Mutating a minibinder against a Trichuris trichiura BTB domain protein

A binder for this site must cover hydrophobic side chains on several helices while accommodating the charged and polar groups among them, which are costly to strip of water. The target is a BTB domain containing protein from the whipworm Trichuris trichiura, and the binder is a helical miniprotein of 67 residues. All structures and binding outcomes here were computed, and none was measured.

Target sequence: MDKSFNSLTDEYFNVQSKLFACDHKSAEIAQTTTALSSEPTEATFARRLVSTAKDYLTVILDGRKVPCRRFVFVARSDCWNVNNLAKVSTLEFEGLPYDTGHTLLKWVYTDEVDVKLGDWVILDLMHAAKRFKLHQLIQRCERLLISTLNVNNFVKFYKCAMDLNAEKLLETTSHYIVSLLLYSSGRIV

Starting binder: NPGRFVIPEGYLEPLLSILEEIFESIANIEEPYDPAANERVLELLRQKLREAGIPLTEEEIEALLAQ

Here is the predicted structure of the unmutated complex.
Amino acid sequence: MDKSFNSLTDEYFNVQSKLFACDHKSAEIAQTTTALSSEPTEATFARRLVSTAKDYLTVILDGRKVPCRRFVFVARSDCWNVNNLAKVSTLEFEGLPYDTGHTLLKWVYTDEVDVKLGDWVILDLMHAAKRFKLHQLIQRCERLLISTLNVNNFVKFYKCAMDLNAEKLLETTSHYIVSLLLYSSGRIV
Amino acid sequence: NPGRFVIPEGYLEPLLSILEEIFESIANIEEPYDPAANERVLELLRQKLREAGIPLTEEEIEALLAQ
């Protein structure tokens, strides 16, 4: 694997380390709360966070096992709600190329998508975002693709937007096609 | 009035017909990530403009493709 691939992996582990430090603080708070509380009908948010934060979820990424925090996934999608994720010890990124799955995992942890990614990775990421119902990621991918739209990619962007019902990208690529035709015909006058 | 884009009378219907064909061609692509699909659509655009009598020079067509 090249240097840029390993660098992305290191960024994920750095983010995980920061979240692990947060988990230690949350566990400390919950331990204190448990010692002082009775059975409240209002479940404390901190107690639920500590319970989730200690639960690791193994992500299977192109055959590799990546230990992750369950709660970061819960924040991103209704498909990854507490009940669904509590039932599994592993989450399969089946069918995703490593670059796409790594970028997806980085976004789950950091809310970032590298703008230097090629359009193929972003298109694959948008397909994955649709599969996992990651609406914010779909919108982010649309904006990135729109910003790179050109004569060499408009066909695949239009078709991909149709297949995924990505409305902004579809509207923009449609206008692009109309503009190509109008530019071509604008010399007629 | 230089710089104003105007579609000559009688060209609107052919242009709309070309747009329909282009959009339908893209919708029917089975492998849209194939670079040949992009080139086929650009060539279809050029062909339909020529068939409709809409004057484009070969230089203008190449400029469209170079973007």

Each mutant was made from the current lead, initially the starting binder, and compared with it. Below, residues numbered up to 67 are the binder's, and those numbered 120 or higher are the target's.

P32A changed a loop proline that rested against target Lys159. The result was a large predicted loss, and the mutant could not be placed reliably on the target. Proline restricts the backbone, so in this sequence it may have helped hold the loop in shape.

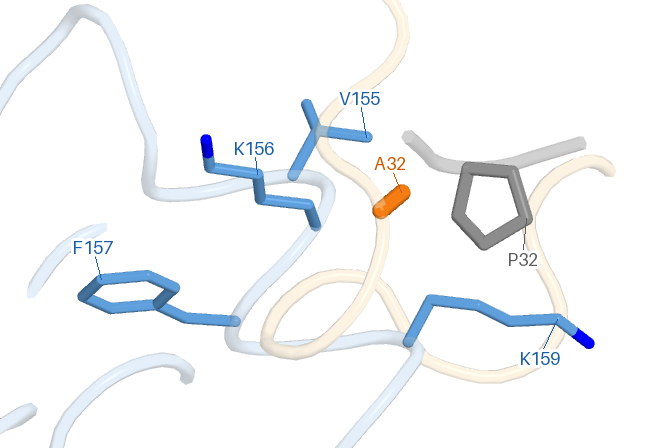
P32A overlaid on the lead's pose, with the old side chain gray, the new one orange, and target Val155, Lys156, Phe157 and Lys159 blue. Throughout, dashed lines are the polar contacts of just the one model drawn; a bond that most other predictions lack is treated as absent in the text.

F5V/E31D/P32A combined that mutation with changes to two other loop residues: Phe5, which lay against Leu182, Ser185 and Gly186, and Glu31, which had no lasting contact. Again the predicted loss was large, with no dependable binding mode. P32A alone had done as much, so little could be learned about its companions.

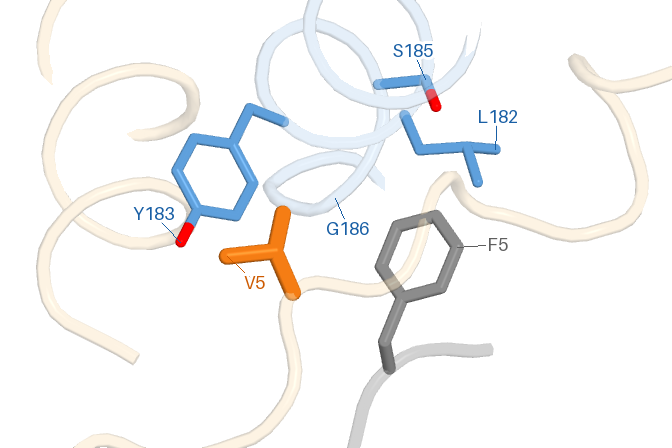
F5V overlaid on the lead's pose, beside target Leu182, Tyr183, Ser185 and Gly186.

L16R/F23K/I29M altered the first helix and the following loop. Phe23 sat against Tyr158, Ser174 and Ile177, Ile29 grazed Val155 and Lys159, and Leu16 had no regular partner. A predicted gain made this the current lead. Lys23 kept only the Tyr158 contact, while Arg16 and Met29 behaved like their predecessors. Leu19 now reached Ile177 and Leu45 reached Leu181, as Pro8 and Tyr11 lost contacts with the target's tail. The helices may have settled more favorably, but no single mutation can be credited.

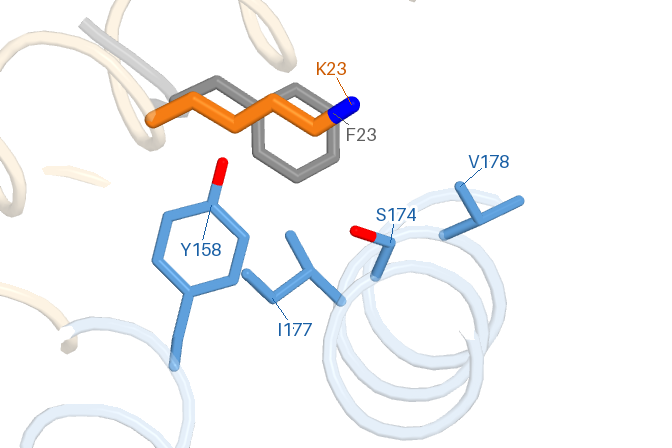
F23K with target Tyr158, Ser174, Ile177 and Val178.

K23R exchanged the lysine lying on Tyr158 for another positive residue. It brought a predicted loss, even though Arg23 kept that contact and added a hydrogen bond to the tyrosine. The contacts do not explain this, although the broad guanidinium group may fit less comfortably than lysine's small amine.

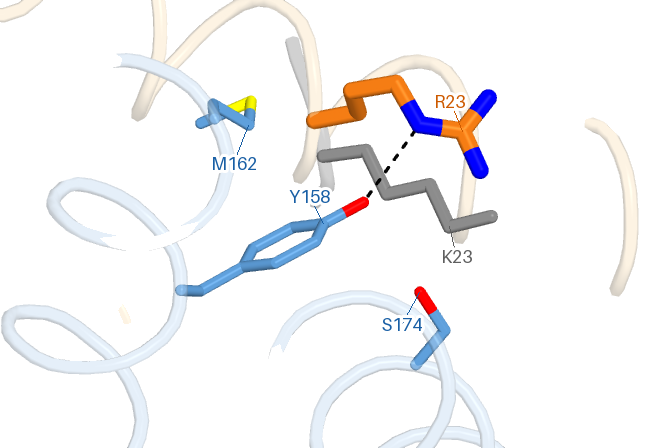
K23R with target Tyr158, Met162 and Ser174.

F5Y added a hydroxyl to Phe5, which in the current lead only brushed Gly186. Predicted binding was essentially unchanged, and Phe5 stayed. The tyrosine skimmed Tyr183, Gly186 and Arg187, probably too lightly to matter.

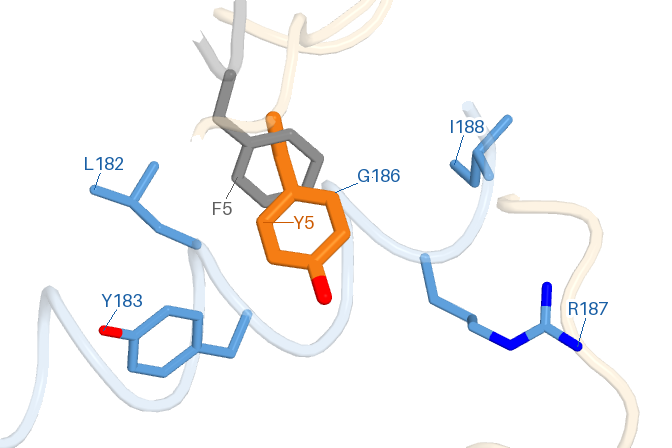
F5Y near target Leu182, Tyr183, Gly186, Arg187 and Ile188.

P32D put an acid in place of the proline against Lys159. A predicted loss followed. Although opposite charges can pair, Asp32 formed no persistent contact with that lysine or any other target residue. The loop apparently gave up a small nonpolar contact without earning a salt bridge.

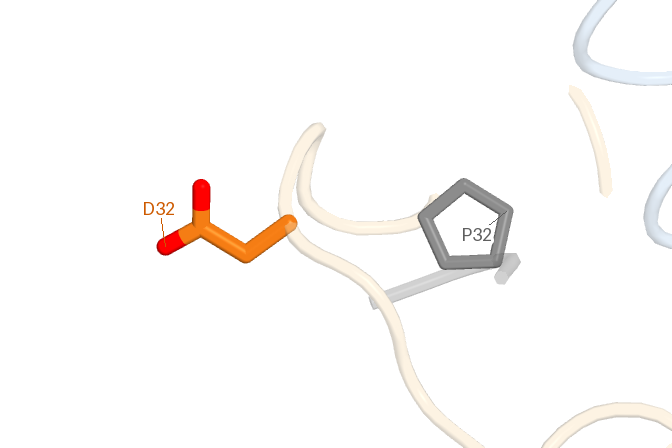
P32D with the earlier binder overlaid on the new pose and no target residue close enough to show.

L19A shortened a leucine in the first helix that pressed on Ile177, Val178 and Leu181. This gave a predicted gain and became the current lead. Ala19 touched the same three residues only lightly, while the distant Tyr33 gained Lys159 and lost Leu123. The leucine may have been too bulky for the helix to sit well, even on a hydrophobic patch.

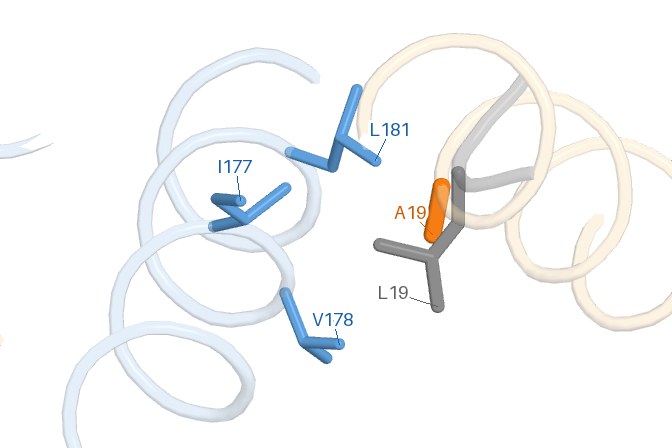
L19A facing target Ile177, Val178 and Leu181.

F5V removed the ring of Phe5, which now lay on Gly186 and Arg187. The prediction hardly moved, and the lead was retained. Val5 had no stable partner, suggesting that the ring's contacts were worth little.

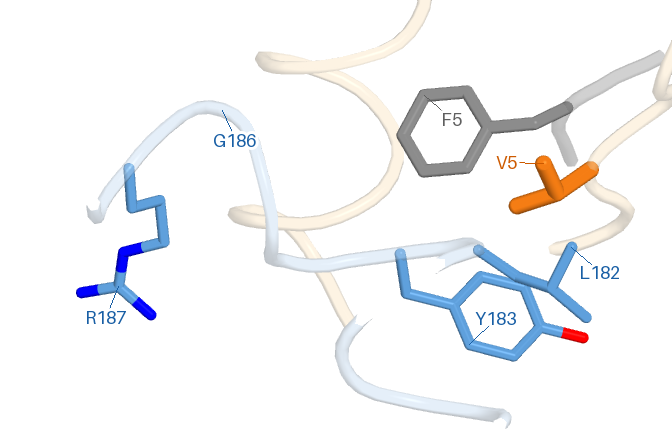
F5V near target Leu182, Tyr183, Gly186 and Arg187.

F5V/L12E/P32A/L45M changed that same phenylalanine, the uncontacted Leu12 in the first helix, Pro32 against Lys159, and Leu45 in the second helix against Leu181. Together they produced a predicted gain, and all four were carried forward. Val5 grazed Ser184, Glu12 grazed Leu182, Ala32 kept the Lys159 contact, and the longer, flexible Met45 spanned Leu180 and Leu181. Elsewhere, Leu15 met Leu181, and Tyr33 formed hydrogen bonds to Asp163 and the backbone of Cys160. Broader hydrophobic coverage and a better anchored loop could explain the gain, though the contributions cannot be separated. P32A, so damaging in the starting binder, was tolerated in this setting.

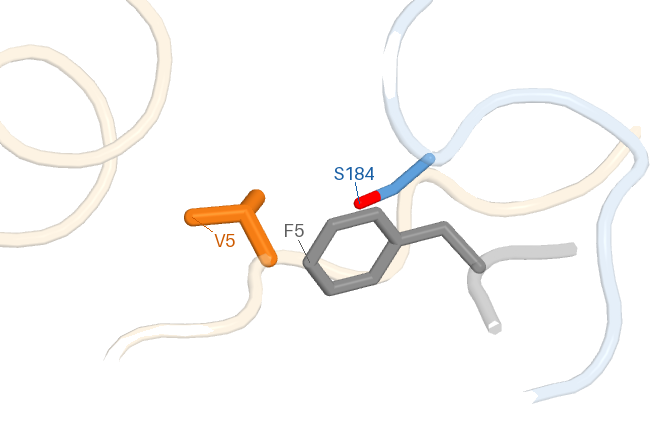
F5V near target Ser184, with the earlier binder overlaid on the new pose.

In A19P/K23I/E30P/A32P, the residues replaced were Ala19 on Val178, the uncontacted loop residue Glu30, Ala32 on Lys159, and Lys23, which by now lay along Tyr158 and Ile177 and hydrogen bonded to Ser174. The mutant showed a large predicted loss and yielded no convincing complex. Pro19 is a plausible culprit because proline lacks the amide hydrogen a helix needs, but Ile23 also removed a polar group.

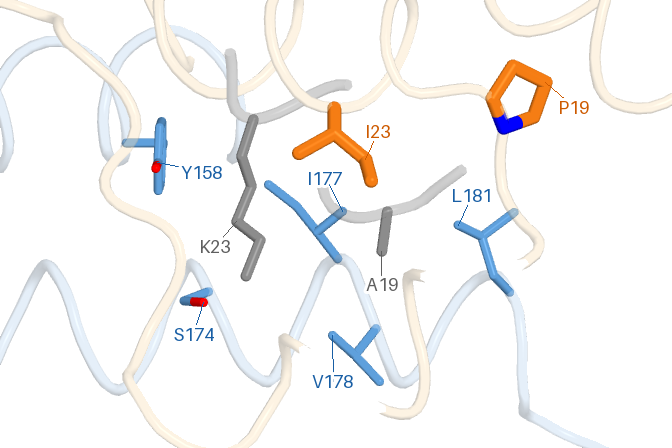
K23I and A19P overlaid on the lead's pose, with target Tyr158, Ser174, Ile177, Val178 and Leu181.

E30P alone replaced the loop glutamate that had no steady partner. It was neutral in the prediction and was not kept. Pro30 brushed Lys159, and Met29 gained a contact with Val155 and a backbone hydrogen bond to Lys159, but Tyr33 lost its hold on Lys156, Lys159 and Cys160. These shifts may have cancelled out.

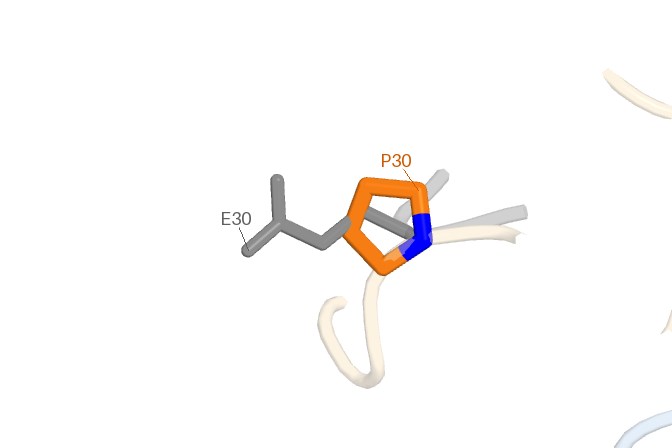
E30P, with no target residue near enough to draw.

V5F/K23R/M29V/A32P changed Val5 at the edge of Ser184, Lys23 on Tyr158, Ser174 and Ile177, Met29 grazing Val155 and Lys159, and Ala32 on Lys159. The outcome was a predicted loss. Arg23 kept lysine's neighbors but lacked the Ser174 hydrogen bond, Phe5 and Val29 made little or no contact, and Pro32 met Lys156 and Lys159. Tyr33 lost its hydrogen bonds to Cys160 and Asp163. Arginine had already been unfavorable alone, so it probably contributed, perhaps along with the altered loop.

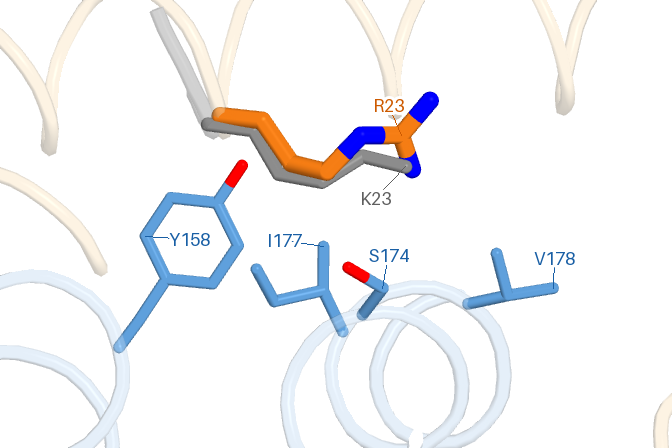
K23R with target Tyr158, Ser174, Ile177 and Val178.

S25A/E30P/T57S involved one position in the first helix and two in loops, none in regular contact with the target. Predicted binding stayed level, and the lead stood. The new side chains also stayed clear of the target. The loop shifted much as with E30P alone, with Tyr33 also finding a hydrogen bond to Asp124, apparently another even trade.

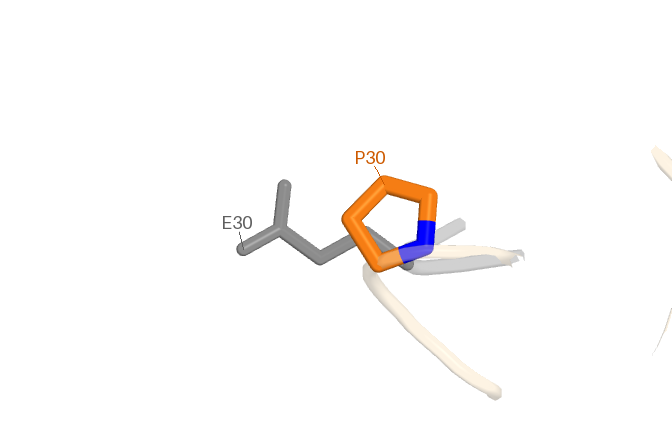
E30P in the triple mutant, with no target residue within drawing range.

I7L/R16G/Y33R/V41M replaced Ile7, a loop residue skimming Leu181 and Ser185; Arg16, now against Leu182; Val41, in the second helix on Phe154 and Val155; and Tyr33, which nestled among Trp120, Lys156, Lys159 and Cys160 and bonded to Asp163. A large predicted loss resulted, leaving no trustworthy placement. Y33R is a reasonable suspect, since it would trade a well seated ring for a positive charge beside two lysines, but it was never tested alone.

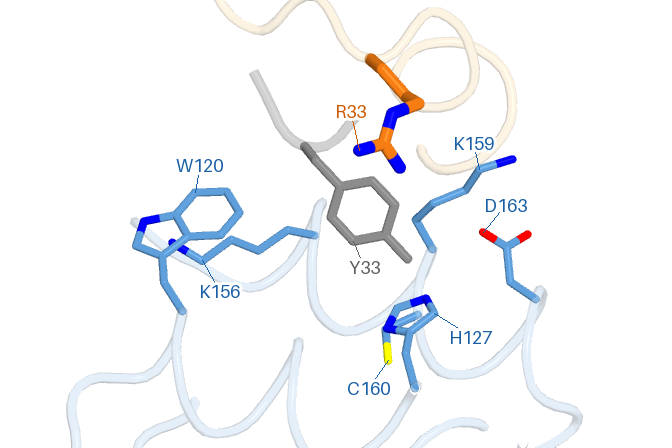
Y33R overlaid on the lead's pose, with target Trp120, His127, Lys156, Lys159, Cys160 and Asp163.

D34E lengthened by one methylene a loop aspartate that had no sustained target contact. The predicted loss was large, and no reliable complex emerged. Interface contacts offer no explanation. Aspartate often caps the start of a helix or secures a turn, so Asp34 may have supported the backbone that presents Tyr33.

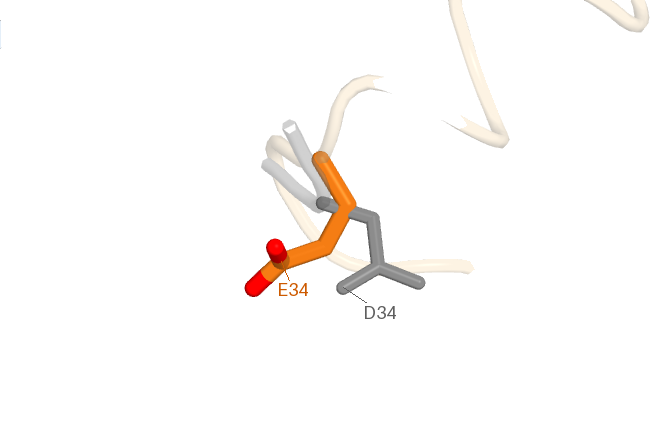
D34E, with no target residue close enough to appear.

The best design overall was the lead established by F5V/L12E/P32A/L45M. It carried F5V/L12E/L16R/L19A/F23K/I29M/P32A/L45M relative to the start, and showed a large predicted gain over it with a confidently modelled interface.

Final binder: NPGRVVIPEGYEEPLRSIAEEIKESIANMEEAYDPAANERVLELMRQKLREAGIPLTEEEIEALLAQ

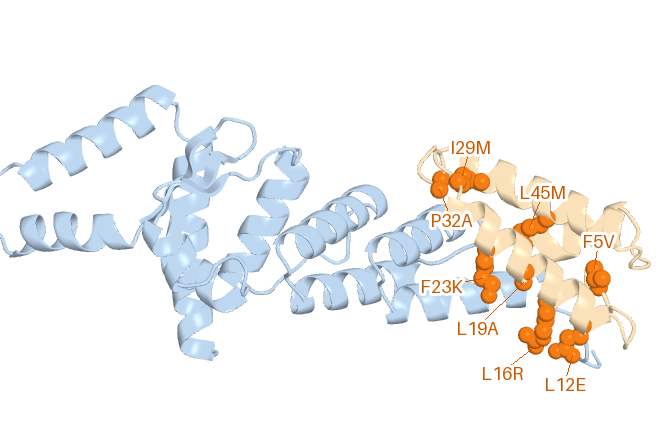
The final complex, with the target pale blue, the binder pale orange, and side chains that differ from the start as orange spheres.

The predictions favor a binder that covers two hydrophobic stretches of this target with aliphatic side chains. Binder Leu15, Ile18, Ala19, Ile22, Met45, Leu49 and Leu65 covered the stretch from Ile177 to Leu182, with alanine preferred to leucine at position 19. Ile26, Val41 and Leu42 covered Val151, Phe154, Val155 and Tyr158. Hydrogen bonds completed the modelled interface: Lys23 to Ser174, the Ala27 backbone to Lys159, Asn38 to the backbone of Val151 and Val155, and Tyr33, its ring against Trp120, to Asp163 and the Cys160 backbone.

The predictions also favor keeping aspartate at position 34 and a compact nonpolar residue at 32, where alanine succeeded only alongside other changes. Positions 5, 25, 30 and 57 accepted substitutions with little effect. Arginine at 23, aspartate at 32 and glutamate at 34 were disfavored. On the weaker evidence of combined mutants, so were proline within the first helix and arginine in place of Tyr33.